Q: The target is formylmethanofuran dehydrogenase subunit E domain-containing protein.

Its sequence: MTSLPDELRALKRFHGHLGPYAVIGYRMGMIARDRFPERIYALLHSGTKRPLSCMADGVQMSSCCTLGKGNITLRDDGEASAEFSDGFKHLQIDLLPEVRARIDAETTHDTEEAISAELYDAPDASLFVITEGRSAPFGR

The starting minibinder: SPARTAELTAILAGRMPVLMRVLRRKTELGMMPFSEESYQRLQELVRRFFQADAAERERLKEQAMELIRGLDPSLREAFETVFSQGIEVAQ

Modelled complex:
């Protein structure tokens, strides 16, 4: 019926499959790039345990904060939360708990692409709490 | 319907721990001042809010918004949105 957007096809290729947390991370990074046009740093609170850790691949793809550039850090907090900063301004994006609960309850091998495409098209306010402020200290 | 009202109330109540964690993180990072006493009082106001009827929710929202008036605008607005929606659901 509908084909995947080019961006999601690229994410699927990079990540190996198209999953909801990779798309959530992709959306977070898109928001960050809109707020910070130049250099930014990312701190992810997801940790390294799947499926939540998959958001790190999405963030890298859309935000251009990558391991190779050294401007992304993971904390093993188990939270669907990301922070971004340019050293002066701070942005924090947190997945709404009812969305996380839905993803965890409904995602299977058969449903994951459909849920992922739905999340890609969803309004920011239906997915996230977005808070801004002055710079936060990321590592050094 | 009563079932829909309960579902919406649970969704809104579930968002508050996220907002409280954001507040704690920002405070611990030194991004804005908010005392431990104020944090505990806000937790109590939030707990009472979701147990209250619409009229009492209005009163509790006023107290909570006064307590958090100095927070960063985006976080303050996030709290206000949840409180306002919680009042609408209770009406």
């Amino acid at each position: 019926m509908t084909s995947l957007p080019d961006e999601l096809r690229a994410l699927k290729r990079f990540h190996g499959h198209l999953g909801p947390y990779a798309v959530i991370g992709y959306r977070m990074g898109m928001i960050a790039r809109d707020r910070f046009p130049e250099r930014i740093y990312a701190l992810l609170h997801s940790g390294t345990k799947r499926p939540l850790s998959c958001m790190a691949d999405g963030v890298q793809m859309s935000s251009c904060c990558t391991l190779g550039k050294g401007n992304i850090t993971l904390r093993d907090d188990g939270e669907a939360s990301a922070e971004f900063s340019d050293g002066f301004k701070h942005l924090q994006i947190d997945l709404l708990p009812e969305v996380r609960a839905r993803i965890d309850a409904e995602t299977t091998h058969d449903t994951e692409e459909a849920i992922s495409a739905e999340l890609y098209d969803a309004p920011d306010a239906s997915l996230f709490v977005i808070t801004e402020g002055r710079s936060a200290p990321f590592g050094r | 319907s009563p079932a829909r009202t309960a579902e919406l109330t649970a969704i809104l109540a579930g968002r508050m721990p996220v907002l409280m964690r954001v507040l704690r993180r920002k405070t611990e990072l030194g991004m804005m001042p908010f005392s431990e006493e104020s944090y505990q009082r806000l937790q109590e106001l939030v707990r009472r809010f979701f147990q209250a009827d619409a009229a009492e929710r209005e009163r509790l929202k006023e107290q909570a918004m006064e307590l958090i008036r100095g927070l960063d605008p985006s976080l303050r607005e996030a709290f206000e949105t949840v409180f306002s929606q919680g009042i609408e659901v209770a009406q």

A: All the structures and binding outcomes here are computed predictions, not measurements.

Q: Could you check whether swapping binder Ser74 to Ala gives the target a stronger partner?

A: No, a far weaker one is predicted. Ser74, in binder helix 4, rests against target Thr131 and hydrogen-bonds to the backbone of target Glu132. Alanine lacks the hydroxyl for such a bond, and the candidate has no reliable placement on the target.

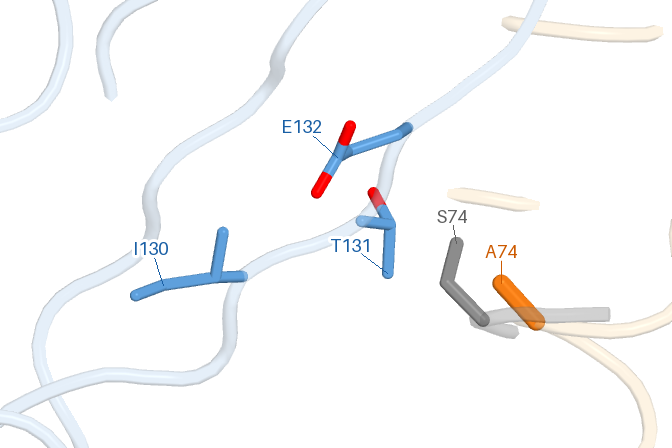
Binder Ser74 to Ala, with the old side chain gray, the new one orange, and target Ile130, Thr131 and Glu132 blue. Here and below, any dashes link polar atoms that lie close in one sampled model; the text goes by what most predictions agree on, which may be fewer bonds.

Q: Is the Asp72 to Glu candidate a stronger binder?

A: Yes, it is predicted to be stronger. Asp72, in a binder loop, only grazes target Glu132 and Gly133, whereas glutamate settles against Glu132. Binder Lys26 also gains hydrogen bonds to target Thr131 and the Glu132 backbone. The charge is unchanged, so the extra reach probably helps. This becomes the parent sequence, on which further swaps are made.

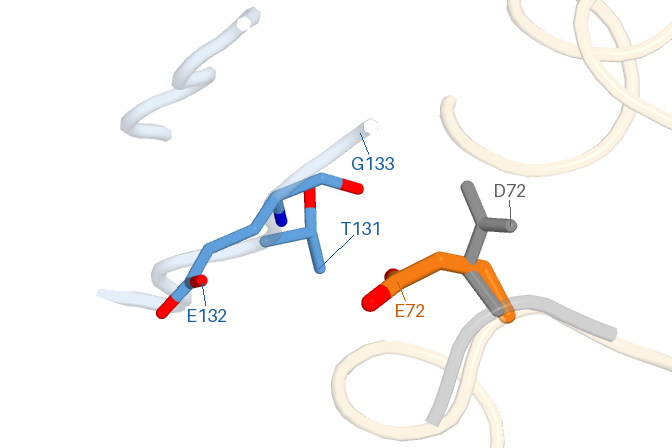
Binder Asp72 to Glu, beside target Thr131, Glu132 and Gly133.

Q: Does Arg15 to Ile undermine what the parent sequence already does well?

A: Yes, it badly undermines predicted binding. Arg15, in binder helix 1, lies against target Leu96, Pro97 and Glu98, forming a salt bridge with the glutamate. Isoleucine is shorter and uncharged, and no dependable complex emerges.

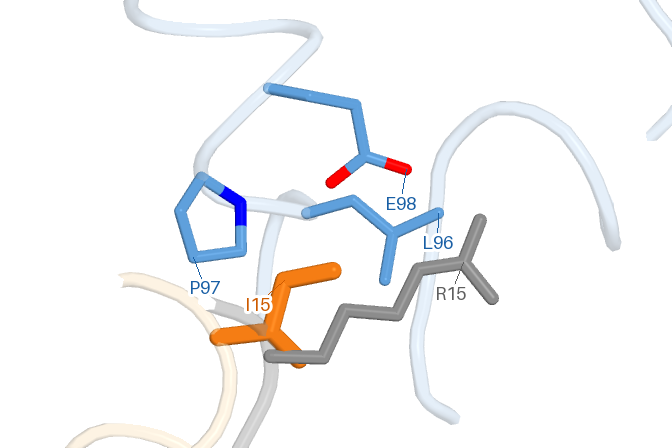
Binder Arg15 to Ile, beside target Leu96, Pro97 and Glu98.

Q: If I introduce Met31 to Lys, what happens to binding?

A: Predicted binding decreases sharply. Met31, in a binder loop, leans on target His90. Lysine replaces its nonpolar end with a charge, which may suit that contact poorly, though the candidate's position is too uncertain to tell.

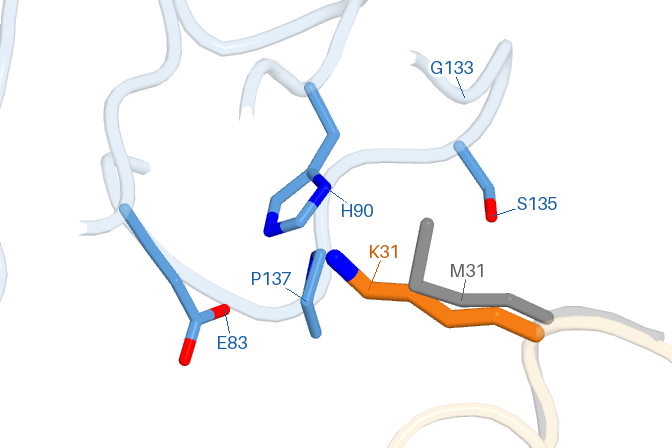
Binder Met31 to Lys, overlaid on the parent's pose near target His90, Ser135 and Pro137.

Q: Would Arg15 to Phe give the target a stronger partner than the parent sequence?

A: No, a much weaker one is expected, with no clear docking arrangement. An aromatic ring offers nonpolar surface for target Leu96 and Pro97, but cannot replace arginine's charge pairing with target Glu98.

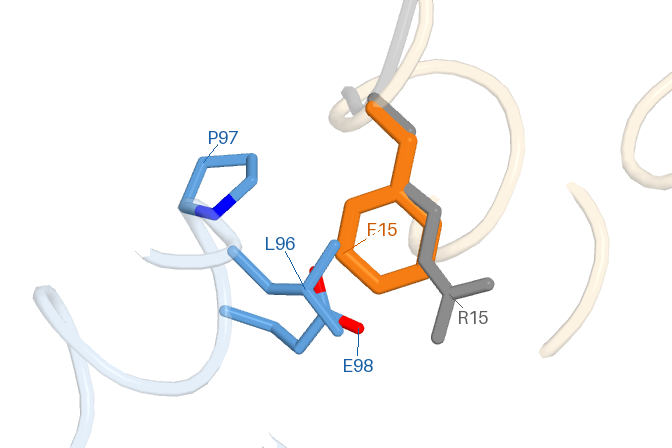
Binder Arg15 to Phe, overlaid on the parent's pose near target Leu96, Pro97 and Glu98.

Q: Is the Ser74 to Pro candidate a stronger binder?

A: No, it is modelled as far weaker and cannot be placed reliably. Proline lacks serine's hydroxyl for bonding to the backbone of target Glu132, and its ring may also distort binder helix 4.

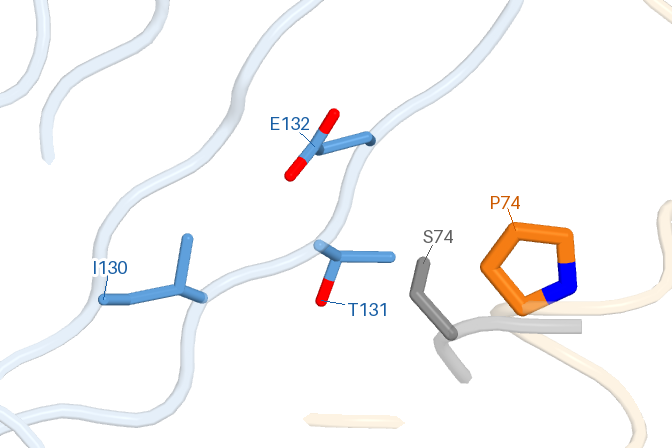
Binder Ser74 to Pro, beside target Ile130, Thr131 and Glu132.

Q: Does Val18 to Tyr undermine the parent sequence?

A: Yes, severely, according to the prediction. Val18, in binder helix 1, fits against target Asp94 and Pro97. With tyrosine there is no convincing bound arrangement, perhaps because the ring is too large for that space.

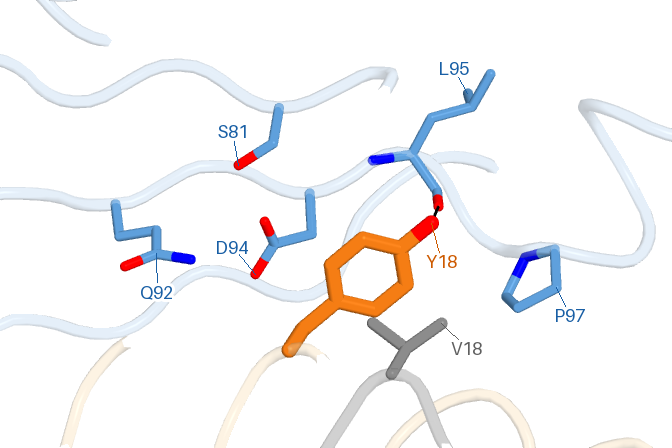
Binder Val18 to Tyr, beside target Gln92, Asp94 and Pro97.

Q: What happens to binding with Met31 to Thr?

A: Computed binding falls steeply. Threonine touches target Ala136 instead of His90. Binder Arg25 gains a salt bridge with target Asp94, but binder Arg15 loses target Pro97, and binder Lys26 loses its hydrogen bonds to target Thr131 and Glu132. The shorter, branched side chain seems to shift the wider interface.

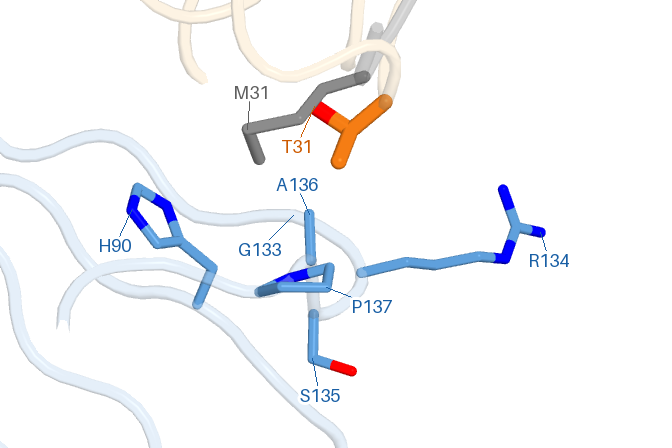
Binder Met31 to Thr, beside target His90, Ala136 and Pro137.

Q: Could you check whether Met31 to His makes a stronger partner?

A: It makes a far weaker one in the prediction. Histidine keeps the contact with target His90 and adds Ser135, yet binder Lys26 loses its hydrogen bonds to the target and binder Glu72 leaves target Glu132. Those losses may outweigh the local gain.

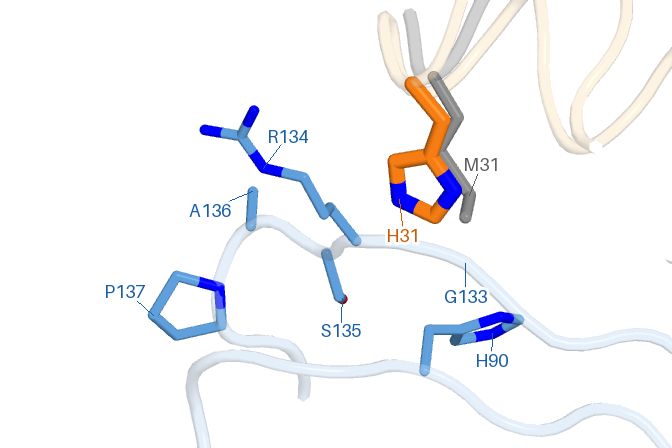
Binder Met31 to His, beside target His90 and Ser135.

Q: Is the Arg25 to Met candidate a stronger binder?

A: No, its predicted binding is much weaker. Arg25, in binder helix 1, touches target His45, forms salt bridges with target Glu79 and Glu83, and hydrogen-bonds to target Ser81. Methionine probably offers this polar patch too little, and the candidate finds no trustworthy fit.

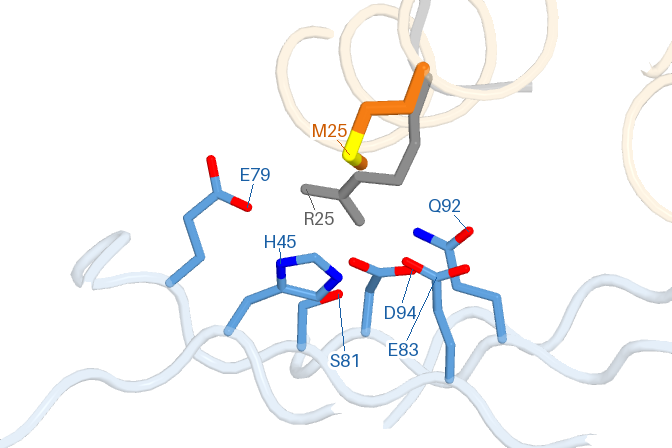
Binder Arg25 to Met, overlaid on the parent's pose near target His45, Glu79, Ser81 and Glu83.

Q: Does Glu72 to Asn undermine what the parent sequence does well?

A: Yes, modelled binding suffers greatly. Asparagine trades glutamate's packing against target Glu132 for a hydrogen bond to its backbone, while binder Lys26 loses its bond to target Thr131. Asparagine is about as short as the original aspartate, again suggesting that length matters.

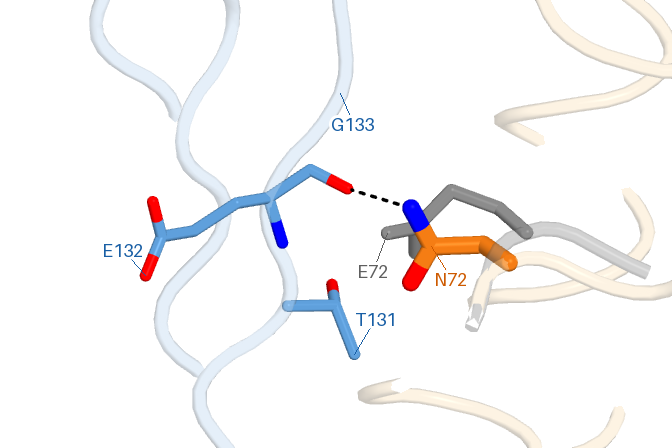
Binder Glu72 to Asn, beside target Thr131, Glu132 and Gly133.

Q: Suppose I introduce Arg15 to Ser. What happens to binding?

A: It is predicted to drop heavily, leaving the binder's placement uncertain. Serine has neither arginine's length for lying along target Leu96 and Pro97 nor its charge for target Glu98.

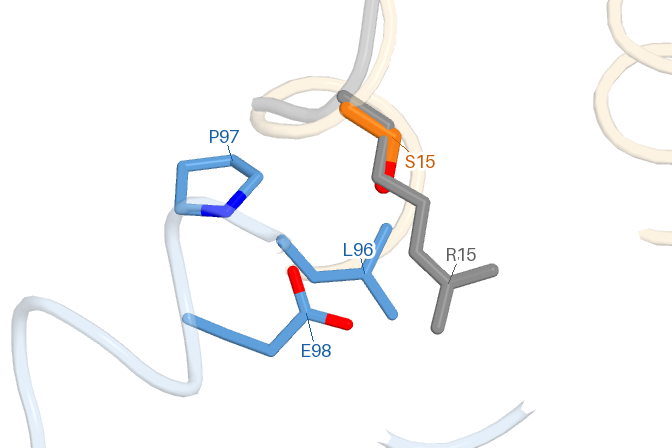
Binder Arg15 to Ser, overlaid on the parent's pose near target Leu96, Pro97 and Glu98.

Q: Does Ser74 to Leu give the target a stronger partner?

A: No, a far weaker one is computed, without a well-defined complex. Leucine's side chain cannot hydrogen-bond to the backbone of target Glu132. Since small alanine also fares badly, the missing hydroxyl is a likelier cause than bulk alone.

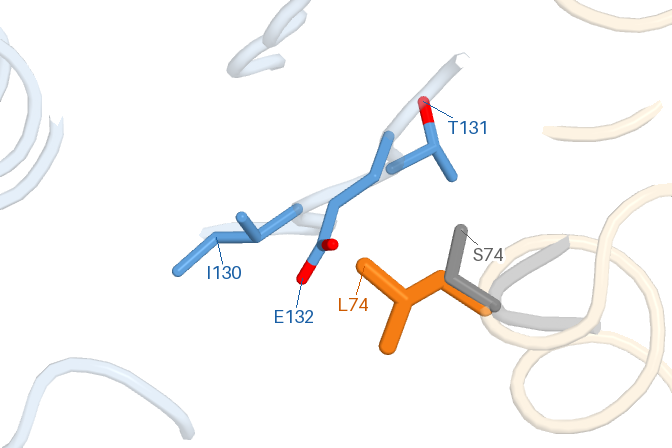
Binder Ser74 to Leu, overlaid on the parent's pose near target Ile130, Thr131 and Glu132.

Q: Is the Leu29 to Tyr candidate a stronger binder?

A: Yes, stronger in the prediction. Leu29, in binder helix 1, contacts target Pro137. Tyrosine keeps that contact and also lies against target Glu83 and hydrogen-bonds to it. A ring tipped with a hydroxyl seems to suit this mixed surface, even though binder Lys26 loses its bond to target Thr131. The parent sequence now carries Tyr29 and Glu72.

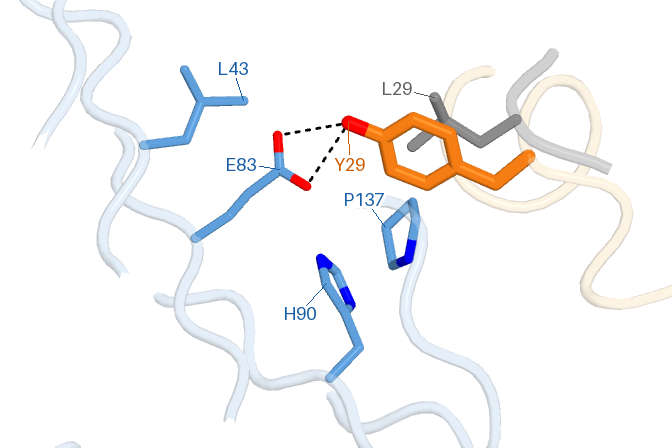
Binder Leu29 to Tyr, beside target Leu43, Glu83, His90 and Pro137.

Q: Does Ser74 to Ala undermine this new parent sequence?

A: Yes, predicted binding is again far weaker. The bond to the backbone of target Glu132 disappears, and alanine makes no lasting target contact. Binder Val18 gains target Val129, but binder Arg15, Leu19 and Val22 lose target Pro97, Val129 and Gln92, respectively. Serine may therefore help keep helix 1 seated too.

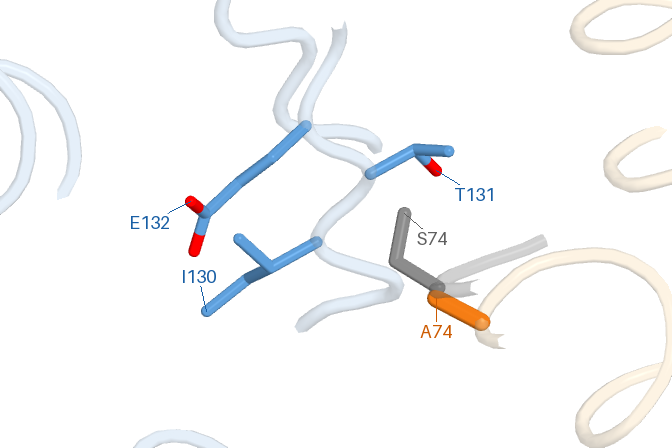
Binder Ser74 to Ala, beside target Ile130, Thr131 and Glu132.

Q: What happens to binding if I introduce Arg25 to Gln?

A: Predicted binding stays about the same, and the parent sequence keeps arginine. Glutamine hydrogen-bonds to target Gln92, giving up the salt bridges to target Glu79 and Glu83 and the contacts with target His45 and Ser81. Polarity may thus matter more than charge here, although the methionine candidate lacks Tyr29, so the two are not directly comparable.

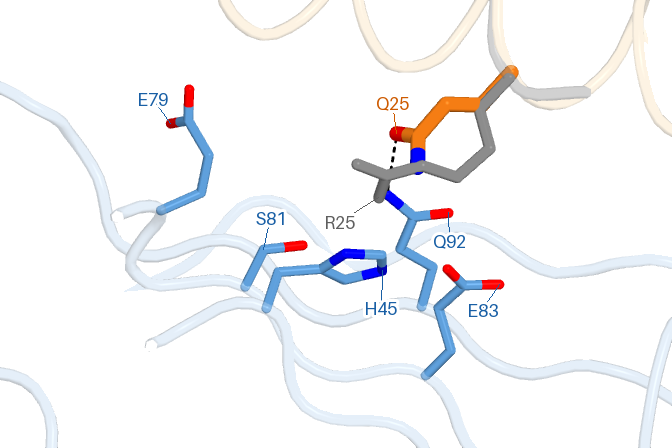
Binder Arg25 to Gln, beside target Glu79, Glu83 and Gln92.

Q: Could you check whether Leu19 to Phe gives the target a stronger partner?

A: A weaker one is predicted, so leucine stays. Both side chains touch target Val129 from binder helix 1, and the contacts do not explain the difference.

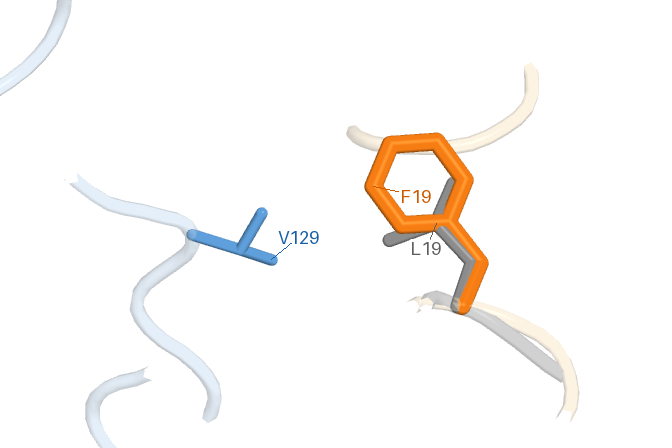
Binder Leu19 to Phe, beside target Val129.

Q: Which design comes out best overall?

A: The one carrying Asp72 to Glu and Leu29 to Tyr. It is predicted to bind far better than the starting design, with a confidently modelled interface.

Its sequence: SPARTAELTAILAGRMPVLMRVLRRKTEYGMMPFSEESYQRLQELVRRFFQADAAERERLKEQAMELIRGLEPSLREAFETVFSQGIEVAQ

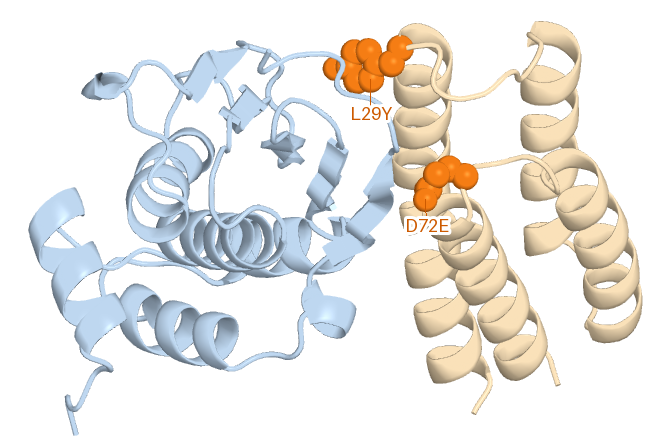
The final complex, with the target pale blue, the binder pale orange, and the changed binder side chains Tyr29 and Glu72 as orange spheres.

Q: What does this target want from a binder?

A: Along binder helix 1, the predictions favor a long, positive Arg15 for target Glu98, compact Val18 against target Asp94 and Pro97, and Leu19 against target Val129. They favor a polar side chain at binder position 25, either arginine or, at least alongside Tyr29, glutamine. Tyr29 itself supplies a ring and hydroxyl spanning target Pro137 and Glu83.

Elsewhere, they favor flexible, nonpolar binder Met31 against target His90. Around target Glu132, they favor the reach of binder Glu72 and the hydroxyl of binder Ser74, with binder Lys26 also bonding to that backbone.

The swaps they disfavor in the binder remove the charge at 15 or the hydroxyl at 74, put aromatic rings at 18 or 19, make 25 nonpolar, make 31 polar or charged, or shorten 72.